# An antibody Fv against an Acinetobacter anaerobic dehydrogenase

The target was an anaerobic dehydrogenase from Acinetobacter, or possibly one domain of it.

Target sequence: MKVQYFEGGMYEHMCPGCGYLHYIPVHYPFSNGNQWIFNGNLEKPTFEPIISINEYCNYFIKDGFIEYSVNCRHHLAGCKVELPELKLKNYRA

Starting antibody Fv: VH: EVQLVQSGAEVKKPGSSVKVSCKASGGIFYTSNISWVRQAPGQGLEWMGVIRVYDGKTNYAQKFQGRVTITADESTSTAYMELSSLRSEDTAVYYCARLYNNYDKEASWGQGTLVTVSS VL: NFMLTQPHSVSESPGKTVTISCTRSSGSIGRELVQWYQQRPGSAPTTVIYEDKKRPSGVPDRFSGSIDSSSNSASLTISGLKTEDEADYYCQSSDGKTRTYVFGGGTKLTVL

Co-folded model of the target and the binder:
Amino acid sequence: MKVQYFEGGMYEHMCPGCGYLHYIPVHYPFSNGNQWIFNGNLEKPTFEPIISINEYCNYFIKDGFIEYSVNCRHHLAGCKVELPELKLKNYRA
Amino acid sequence: EVQLVQSGAEVKKPGSSVKVSCKASGGIFYTSNISWVRQAPGQGLEWMGVIRVYDGKTNYAQKFQGRVTITADESTSTAYMELSSLRSEDTAVYYCARLYNNYDKEASWGQGTLVTVSS
Amino acid sequence: NFMLTQPHSVSESPGKTVTISCTRSSGSIGRELVQWYQQRPGSAPTTVIYEDKKRPSGVPDRFSGSIDSSSNSASLTISGLKTEDEADYYCQSSDGKTRTYVFGGGTKLTVL
Repeated sequence: MKVQYFEGGMYEHMCPGCGYLHYIPVHYPFSNGNQWIFNGNLEKPTFEPIISINEYCNYFIKDGFIEYSVNCRHHLAGCKVELPELKLKNYRA
Repeated sequence: EVQLVQSGAEVKKPGSSVKVSCKASGGIFYTSNISWVRQAPGQGLEWMGVIRVYDGKTNYAQKFQGRVTITADESTSTAYMELSSLRSEDTAVYYCARLYNNYDKEASWGQGTLVTVSS
Repeated sequence: NFMLTQPHSVSESPGKTVTISCTRSSGSIGRELVQWYQQRPGSAPTTVIYEDKKRPSGVPDRFSGSIDSSSNSASLTISGLKTEDEADYYCQSSDGKTRTYVFGGGTKLTVL
């Protein structure tokens, strides 16, 4: 699966541009009020609207693909790539 | 906010190995990338490698490939760096660090561990 | 892989301004974010600039960072130099393809 539930109403995914896990609030907003609509598909996730981690990593996630803004400050700026599979603590194949 | 506390200084003989520990506190260890950086006497900072604690994935600088092993133990919130086949030129202070990332802007550094390699 | 080249040493008088360069050997300097660290003798490094030009809390505004695409370099500028600024300074960037970090060779700043 490409996303999984984390605590606090958030889903996590691996960002191939940054190389870190990012967290997307779905069920409850962040303290800044940000909240996303998730299609519920762990293998082909879609989140709405655009995800902005900060001014240097901004992207869409649609149908299991991540598409980066050209303004990102990493090697995948302006690229569209498939989200990597997550390594689960629990068994999941 | 994250504190990194390293094991004490070590004196080693050429050809042996050293394993330095780095215990994290004050943050979520599971989400950390822990780098190891060394500094020989009078020299600059030299990045050795990193572990992504989440999945244990490592990346090493080419110079250390084959001699360095970085590991992590989530149950103790501790990262380890092991350097094998030690030579006198491996005498250095070894730091663990959480370098820059989108969530933690400032790097967090351990206090350093002096490893001396002498006969 | 790439290198970050810094001058070995720079010196300047108190109250003056110094600029420390950090030149990237391959790939654009603007592609990956640049950090700057200060290291005093016997101490671990500390961050003075992150994200090219941003200062952590507690770092005075006389420290500034910049990027120059035409020379493919980053710069740390310290104005109003104080004797306490005497330290080693390192730039740092990354290689996203290999997921590795690179430090510059370091610059010894002397305040005379």

The site combined strands and loops. The strands presented Met14, the run from Gly19 to Tyr23, and Ile53, while the loops supplied Glu55, Tyr56, Arg73 to His75, and Lys87. Binder residues are marked VH or VL, and those without a chain label belong to the target. Numbering is sequential along each chain and follows no antibody scheme.

All structures and effects on binding were computed rather than measured, with each outcome reflecting how a model judged the predicted interface. Each candidate was made from the best design so far, called the template, and compared with it.

## The Arg73 loop and the ring of Tyr20

The first candidate changed VL isoleucine 29 to leucine in CDR-L1, where the isoleucine only grazed Arg73. With leucine in place, the binder was predicted to underperform the template. No reliable pose emerged. Since the two side chains are isomers, the position of the branch may have mattered to the loop's own packing.

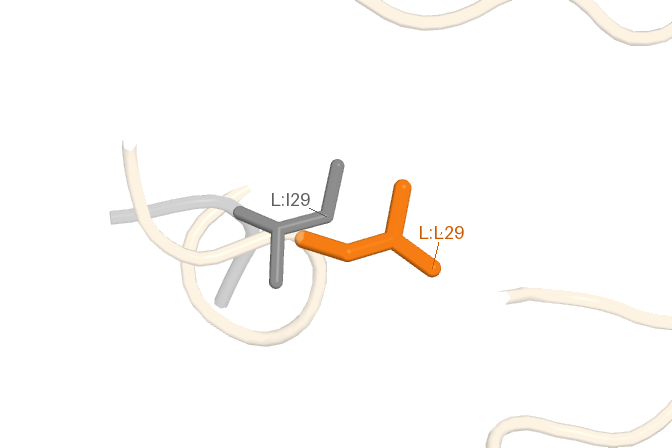
VL isoleucine 29 to leucine, with the old side chain gray and the new one orange; target residues, blue in the close-ups, were too distant to be drawn here. The close-ups each come from a single predicted structure, whose polar contacts are dashed; the text goes by what most predictions agree on, which may be fewer bonds.

The next edit, VL aspartate 52 to glycine, replaced a CDR-L2 residue that formed a salt bridge with Arg73. Relative to the template, it made the Fv a far poorer predicted binder, whose position on the target was uncertain. Glycine offers no charge and loosens the backbone, so the loss of the ion pair was a likely cause.

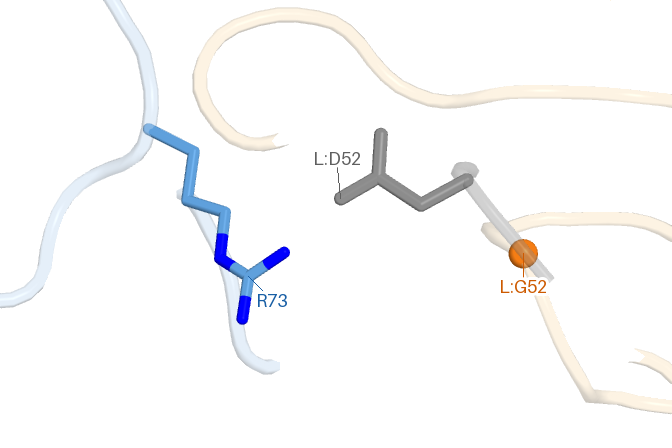
VL aspartate 52 to glycine, shown with target Arg73.

In CDR-H3, the edit VH asparagine 101 to valine altered a side chain that lay against Tyr20. It was predicted to weaken binding greatly, and the complex could not be modelled with confidence. A flat, polar amide may have suited this spot beside the ring better than a branched hydrocarbon, which also restricts the backbone more.

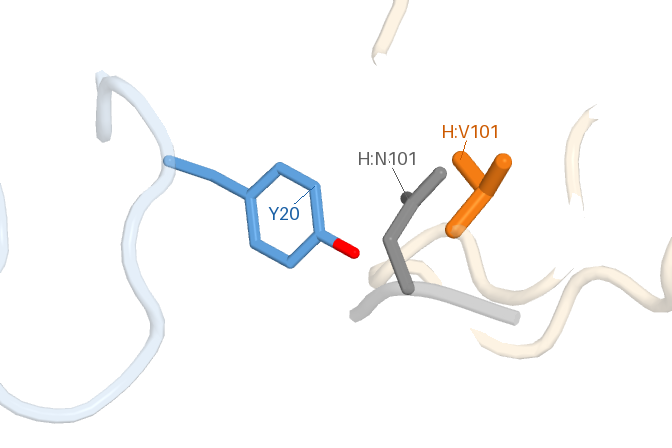
VH asparagine 101 to valine beside target Tyr20, with the candidate laid onto the template's pose.

VL glutamate 32 to asparagine changed a CDR-L1 residue that hydrogen-bonded to Arg73 through its own backbone and also to the backbone of His75. Our model estimated that the edit sharply diminished binding. There was no dependable pose to inspect, but the shorter, neutral asparagine perhaps could not reach His75.

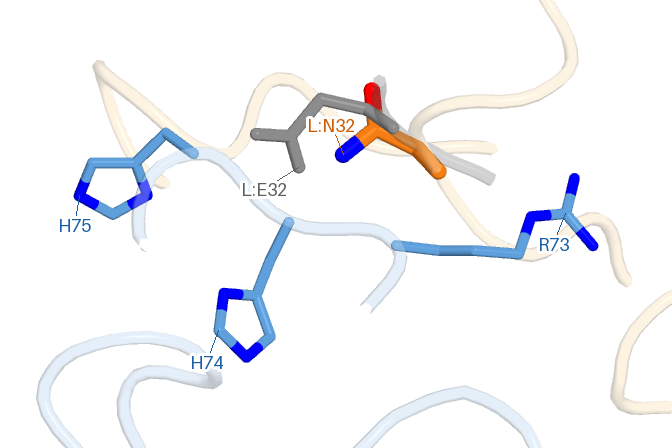
VL glutamate 32 to asparagine, shown with target Arg73, His74 and His75.

## The margins at CDR-L3 and CDR-H2

Another candidate changed VL arginine 99 to glutamate, reversing the charge of a CDR-L3 residue that hydrogen-bonded to the backbone of Pro16. When this edit was introduced, predicted binding held steady, and the template was kept. The glutamate found no lasting partner, and VH contacts with Lys87, Ile53 and Tyr23 lapsed. A new hydrogen bond from the backbone of VL Gly96 to His75 may have partly compensated.

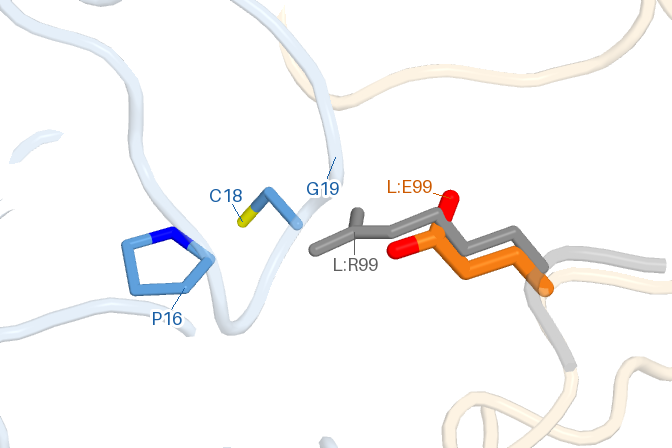
VL arginine 99 to glutamate, shown with target Pro16, Cys18 and Gly19.

VH lysine 57 to tyrosine altered a CDR-H2 position that had no persistent contact with the target. With tyrosine in place, the binder was predicted to outperform the template, and it became the new template. The tyrosine made no persistent contact either, so its contacts did not explain the gain.

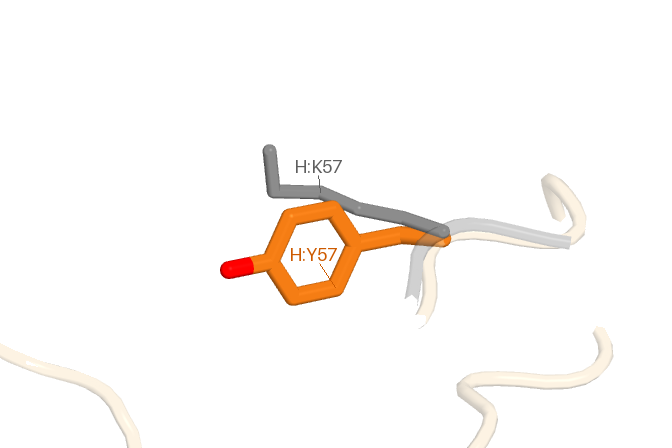
VH lysine 57 to tyrosine, with no target residue near enough to be drawn.

## The strand from Gly19 to Tyr23

In CDR-H1, VH asparagine 33 to histidine enlarged a residue that only brushed Gly19 and Tyr20. Relative to the template, the edit made the Fv a much poorer binder in the prediction. The histidine hydrogen-bonded to the backbone of Gly19 and rested against Tyr20, but VH Asn102 lost its packing and both hydrogen bonds with that same tyrosine. The new contacts seemed to come at the expense of CDR-H3.

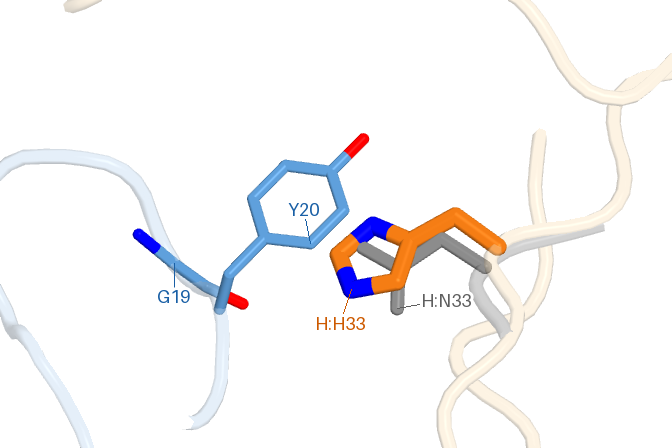
VH asparagine 33 to histidine, shown with target Gly19 and Tyr20.

The next candidate combined VH asparagine 102 to glutamate with VH tyrosine 103 to leucine. In the template, the asparagine hydrogen-bonded to Tyr20 and Asn54 and touched Ile53. The tyrosine lay against Tyr20, His22 and Ile53 and hydrogen-bonded to the backbone of Tyr23. The pair was predicted to weaken binding severely and gave no trustworthy pose. Adding a charge and removing an aromatic ring could each have disturbed this network, and their effects could not be separated.

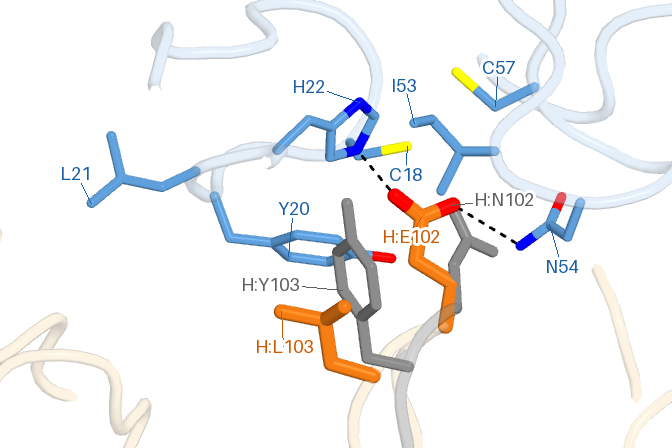
VH asparagine 102 to glutamate and tyrosine 103 to leucine, with target residues including Tyr20, His22, Ile53 and Asn54.

## The VH loops across the strands and the Lys87 loop

VH glycine 56 to aspartate added a side chain at a CDR-H2 position that had made no stable contact. Our model estimated that the edit boosted binding, and it was carried forward alongside VH Tyr57. The aspartate formed a salt bridge with Lys89. A negative charge probably suited this lysine-bearing loop, and no existing side chain had to be given up for it.

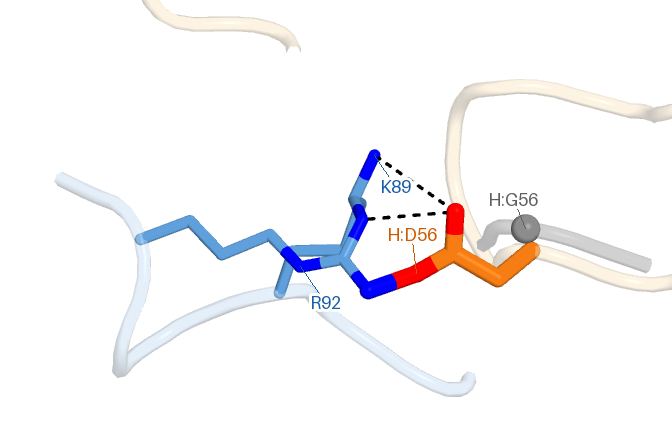
VH glycine 56 to aspartate, shown with target Lys89 and Arg92.

VH tyrosine 30 to arginine replaced a CDR-H1 residue that hydrogen-bonded to Glu12 and leaned on Leu21. When the arginine was introduced, predicted binding declined. It formed a salt bridge with Glu12 and packed against Tyr91, but no longer against Leu21. An ion pair, which must compete with water, apparently did not repay the loss of a ring on a hydrophobic surface.

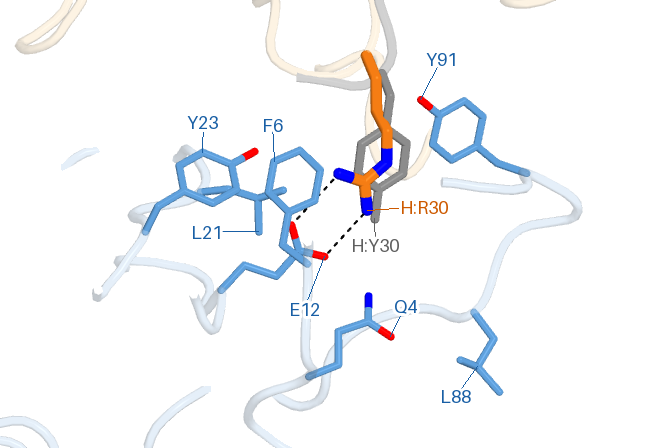
VH tyrosine 30 to arginine, with target residues including Phe6, Glu12, Leu21 and Tyr91.

VH tyrosine 103 to arginine changed the CDR-H3 residue that by then touched Tyr20, His22, Tyr23 and Ile53 and bonded to the Tyr23 backbone. With arginine in place, the binder was expected to underperform the template. The new side chain merely skimmed Leu21. Although VH Asn33 gained packing against Tyr20, hydrogen bonds from VH Arg52 to Gly19 and from VH Asn102 to Tyr20 disappeared. The ring had probably both covered this surface and steadied its neighbours.

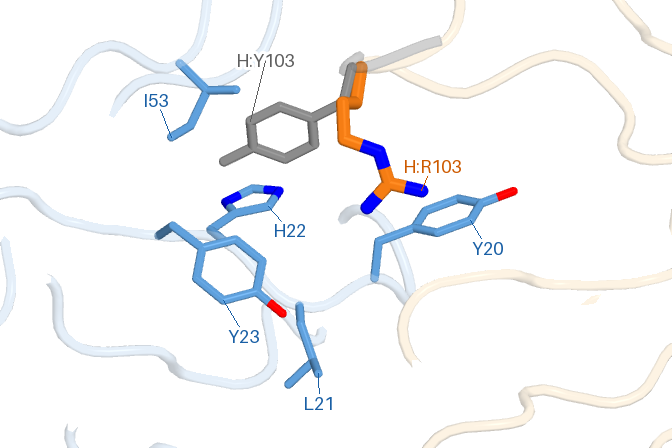
VH tyrosine 103 to arginine, shown with target Tyr20 through Tyr23 and Ile53.

## The target loops around Tyr56, His74 and Lys89

One candidate paired VL leucine 33 to tryptophan with VL lysine 54 to isoleucine. The leucine sat against Tyr56 and Arg73, and the lysine formed a salt bridge with Glu55. Relative to the template, the edits made the Fv a far poorer predicted binder, with no credible placement on the target. Crowding by the large indole, loss of the ion pair, or both could have been responsible.

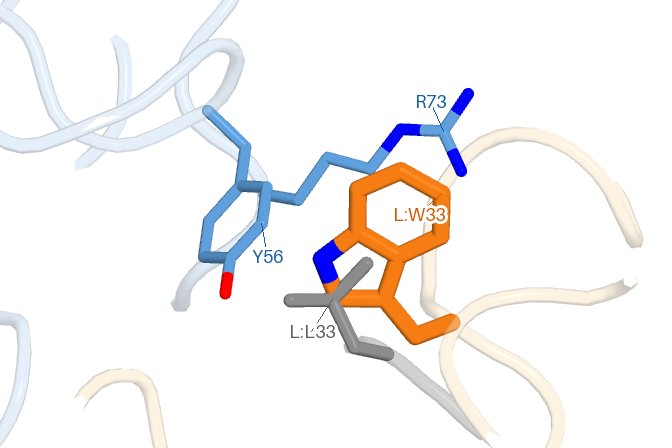
VL leucine 33 to tryptophan, shown with target Tyr56 and Arg73.

In CDR-L3, VL glycine 96 to asparagine changed a residue in faint contact with His75. The edit was predicted to weaken binding. The asparagine packed against His74, while VL Glu32 lost its hydrogen bond to the His75 backbone. A side chain here may have nudged the target loop out of register with CDR-L1.

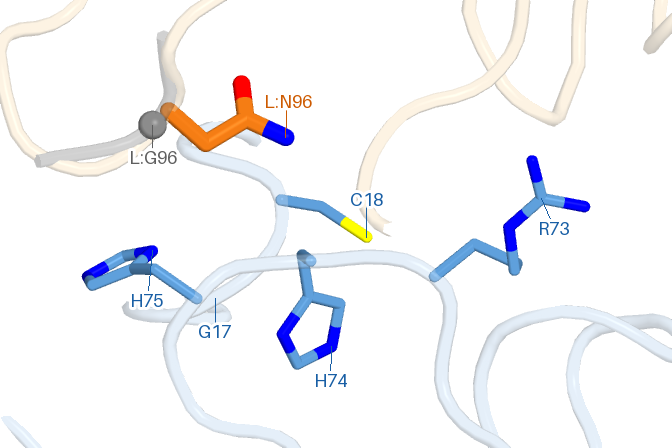
VL glycine 96 to asparagine, with target residues including Arg73, His74 and His75.

The next candidate returned VH aspartate 56 to glycine and changed VH alanine 107 to glycine. The aspartate had paired with Lys89, whereas the alanine, in CDR-H3, had no regular target contact. Our model estimated that the edits greatly diminished binding, and it found no convincing pose. Removing the aspartate undid an earlier gain, but a more flexible CDR-H3 may also have contributed.

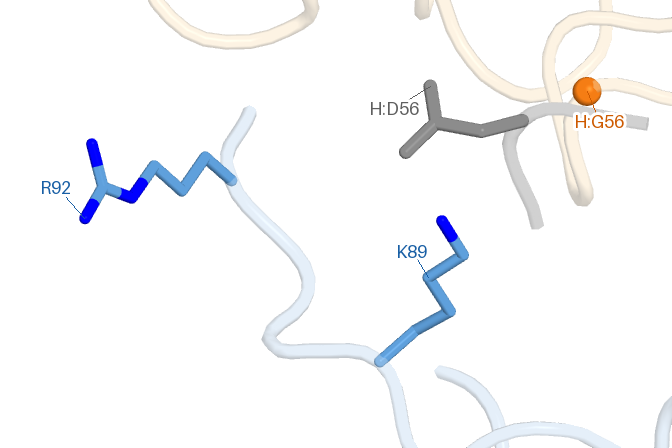
VH aspartate 56 to glycine, shown with target Lys89 and Arg92.

## CDR-H1 and the target backbone

VH threonine 31 to asparagine was then combined with VH asparagine 33 to histidine. The threonine rested on Tyr23, and the old asparagine lightly touched Gly19 and Tyr20. When both edits were introduced, predicted binding improved, and this candidate became the template.

VH Asn31 packed against Leu21 and hydrogen-bonded to its backbone. VH His33 did the same with Gly19 and also lay against Tyr20. Elsewhere, VH Tyr103 gained a bond to the Leu21 backbone and VH Tyr54 shifted its packing from Leu86 to Lys87, while bonds from VH Tyr30 to Glu12 and from VH Arg52 to Gly19 were lost. Engaging the strand's backbone at several points plausibly outweighed those losses. Histidine alone had fared badly, so its value seemed to depend on context, which now included both VH Asn31 and VH Asp56.

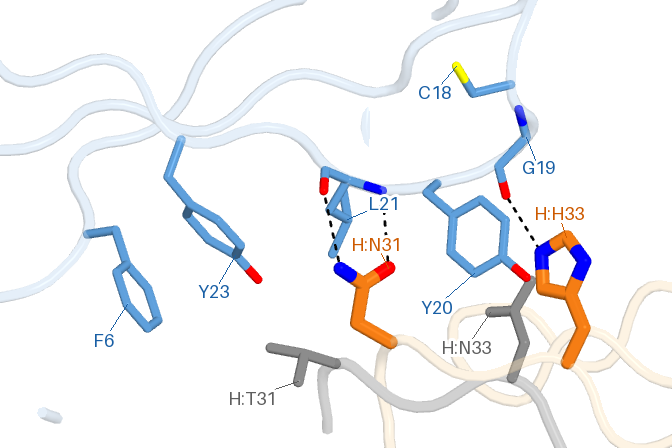
VH threonine 31 to asparagine and asparagine 33 to histidine, with target residues including Gly19, Tyr20, Leu21 and Tyr23.

VH asparagine 31 to serine and VH histidine 33 to glutamine replaced the two residues now bonded to the backbone at Leu21 and Gly19. With these edits in place, the binder was predicted to underperform the template. The glutamine kept the Gly19 bond and the Tyr20 contact, but the serine touched Tyr23 instead of Leu21. VH Tyr30 regained its bond to Glu12 and met Arg92, and VH Arg52 regained its bond to Gly19. The hold on Leu21 may have been worth more than these, although neither edit was tested alone.

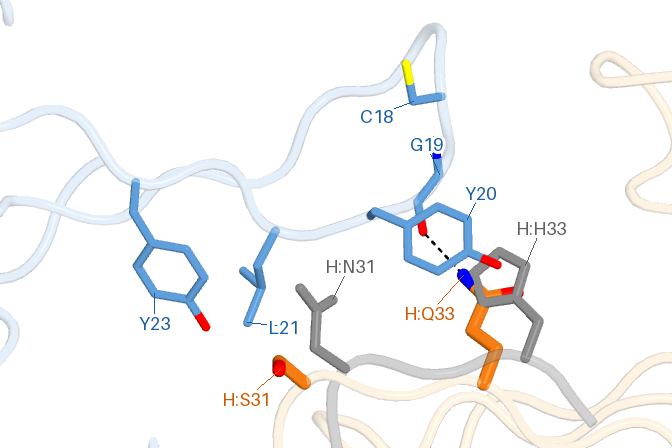
VH asparagine 31 to serine and histidine 33 to glutamine, with target residues including Gly19, Tyr20, Leu21 and Tyr23.

## The VL loops beside Arg73 and His74

VL isoleucine 29 to aspartate was paired with VL glycine 96 to leucine. The old residues made only glancing contact, with Arg73 and His75 respectively. Relative to the template, the edits made the Fv a poorer predicted binder. The aspartate found no steady partner, and the leucine packed against His74. VH Arg52 gained contact with Gly19 and VL Arg99 with His75, but Arg73 lost its salt bridge to VL Asp52 and its bonds to the backbones of VL Gly30 and VL Glu32. Either edit could have distorted the fit around Arg73, in keeping with the earlier results at both positions.

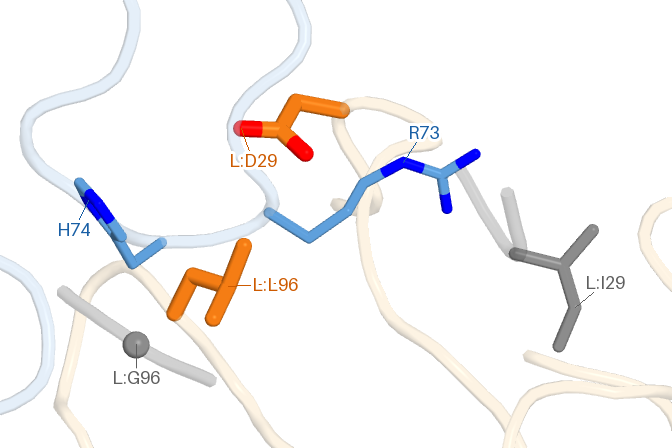
VL isoleucine 29 to aspartate and glycine 96 to leucine near target Arg73 and His74, with the old binder laid onto the new pose.

## The interface as a whole

The best design carried four edits, all in VH: threonine 31 to asparagine, asparagine 33 to histidine, glycine 56 to aspartate and lysine 57 to tyrosine. It was predicted to bind far better than the starting Fv, and its interface was modelled with confidence.

Final design: VH: EVQLVQSGAEVKKPGSSVKVSCKASGGIFYNSHISWVRQAPGQGLEWMGVIRVYDDYTNYAQKFQGRVTITADESTSTAYMELSSLRSEDTAVYYCARLYNNYDKEASWGQGTLVTVSS VL: NFMLTQPHSVSESPGKTVTISCTRSSGSIGRELVQWYQQRPGSAPTTVIYEDKKRPSGVPDRFSGSIDSSSNSASLTISGLKTEDEADYYCQSSDGKTRTYVFGGGTKLTVL

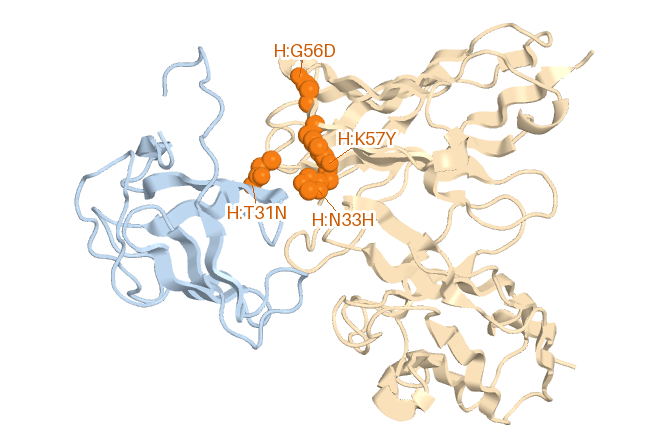
The whole final complex, with the target pale blue, the binder pale orange and the side chains that differ from the start shown as orange spheres.

Along the target's strands, the predictions favored aromatic packing combined with hydrogen bonds to the backbone. VH Tyr30, Tyr54 and Tyr103 together covered target Met14, Leu21, His22 and Ile53, and the amide of VH Asn101 lay against Tyr20. VH Asn31 and VH His33 were favored as a pair. In CDR-H2, the preference was for tyrosine at VH 57 and aspartate at VH 56, although the Lys89 salt bridge was not among the final model's contacts.

On the VL side, the predictions favored keeping Arg73 surrounded by the carboxylate of VL Asp52, the side chain of VL Leu33 and the CDR-L1 backbone, with VL Lys54 opposite Glu55. They also favored retaining VL Ile29, VL Glu32 and VL Gly96, while VL 99 tolerated a charge reversal. They argued against trading the tyrosines at VH 30 and 103 for arginine, adding bulk at VL 96, and gaining a local contact at the cost of the network around Arg73.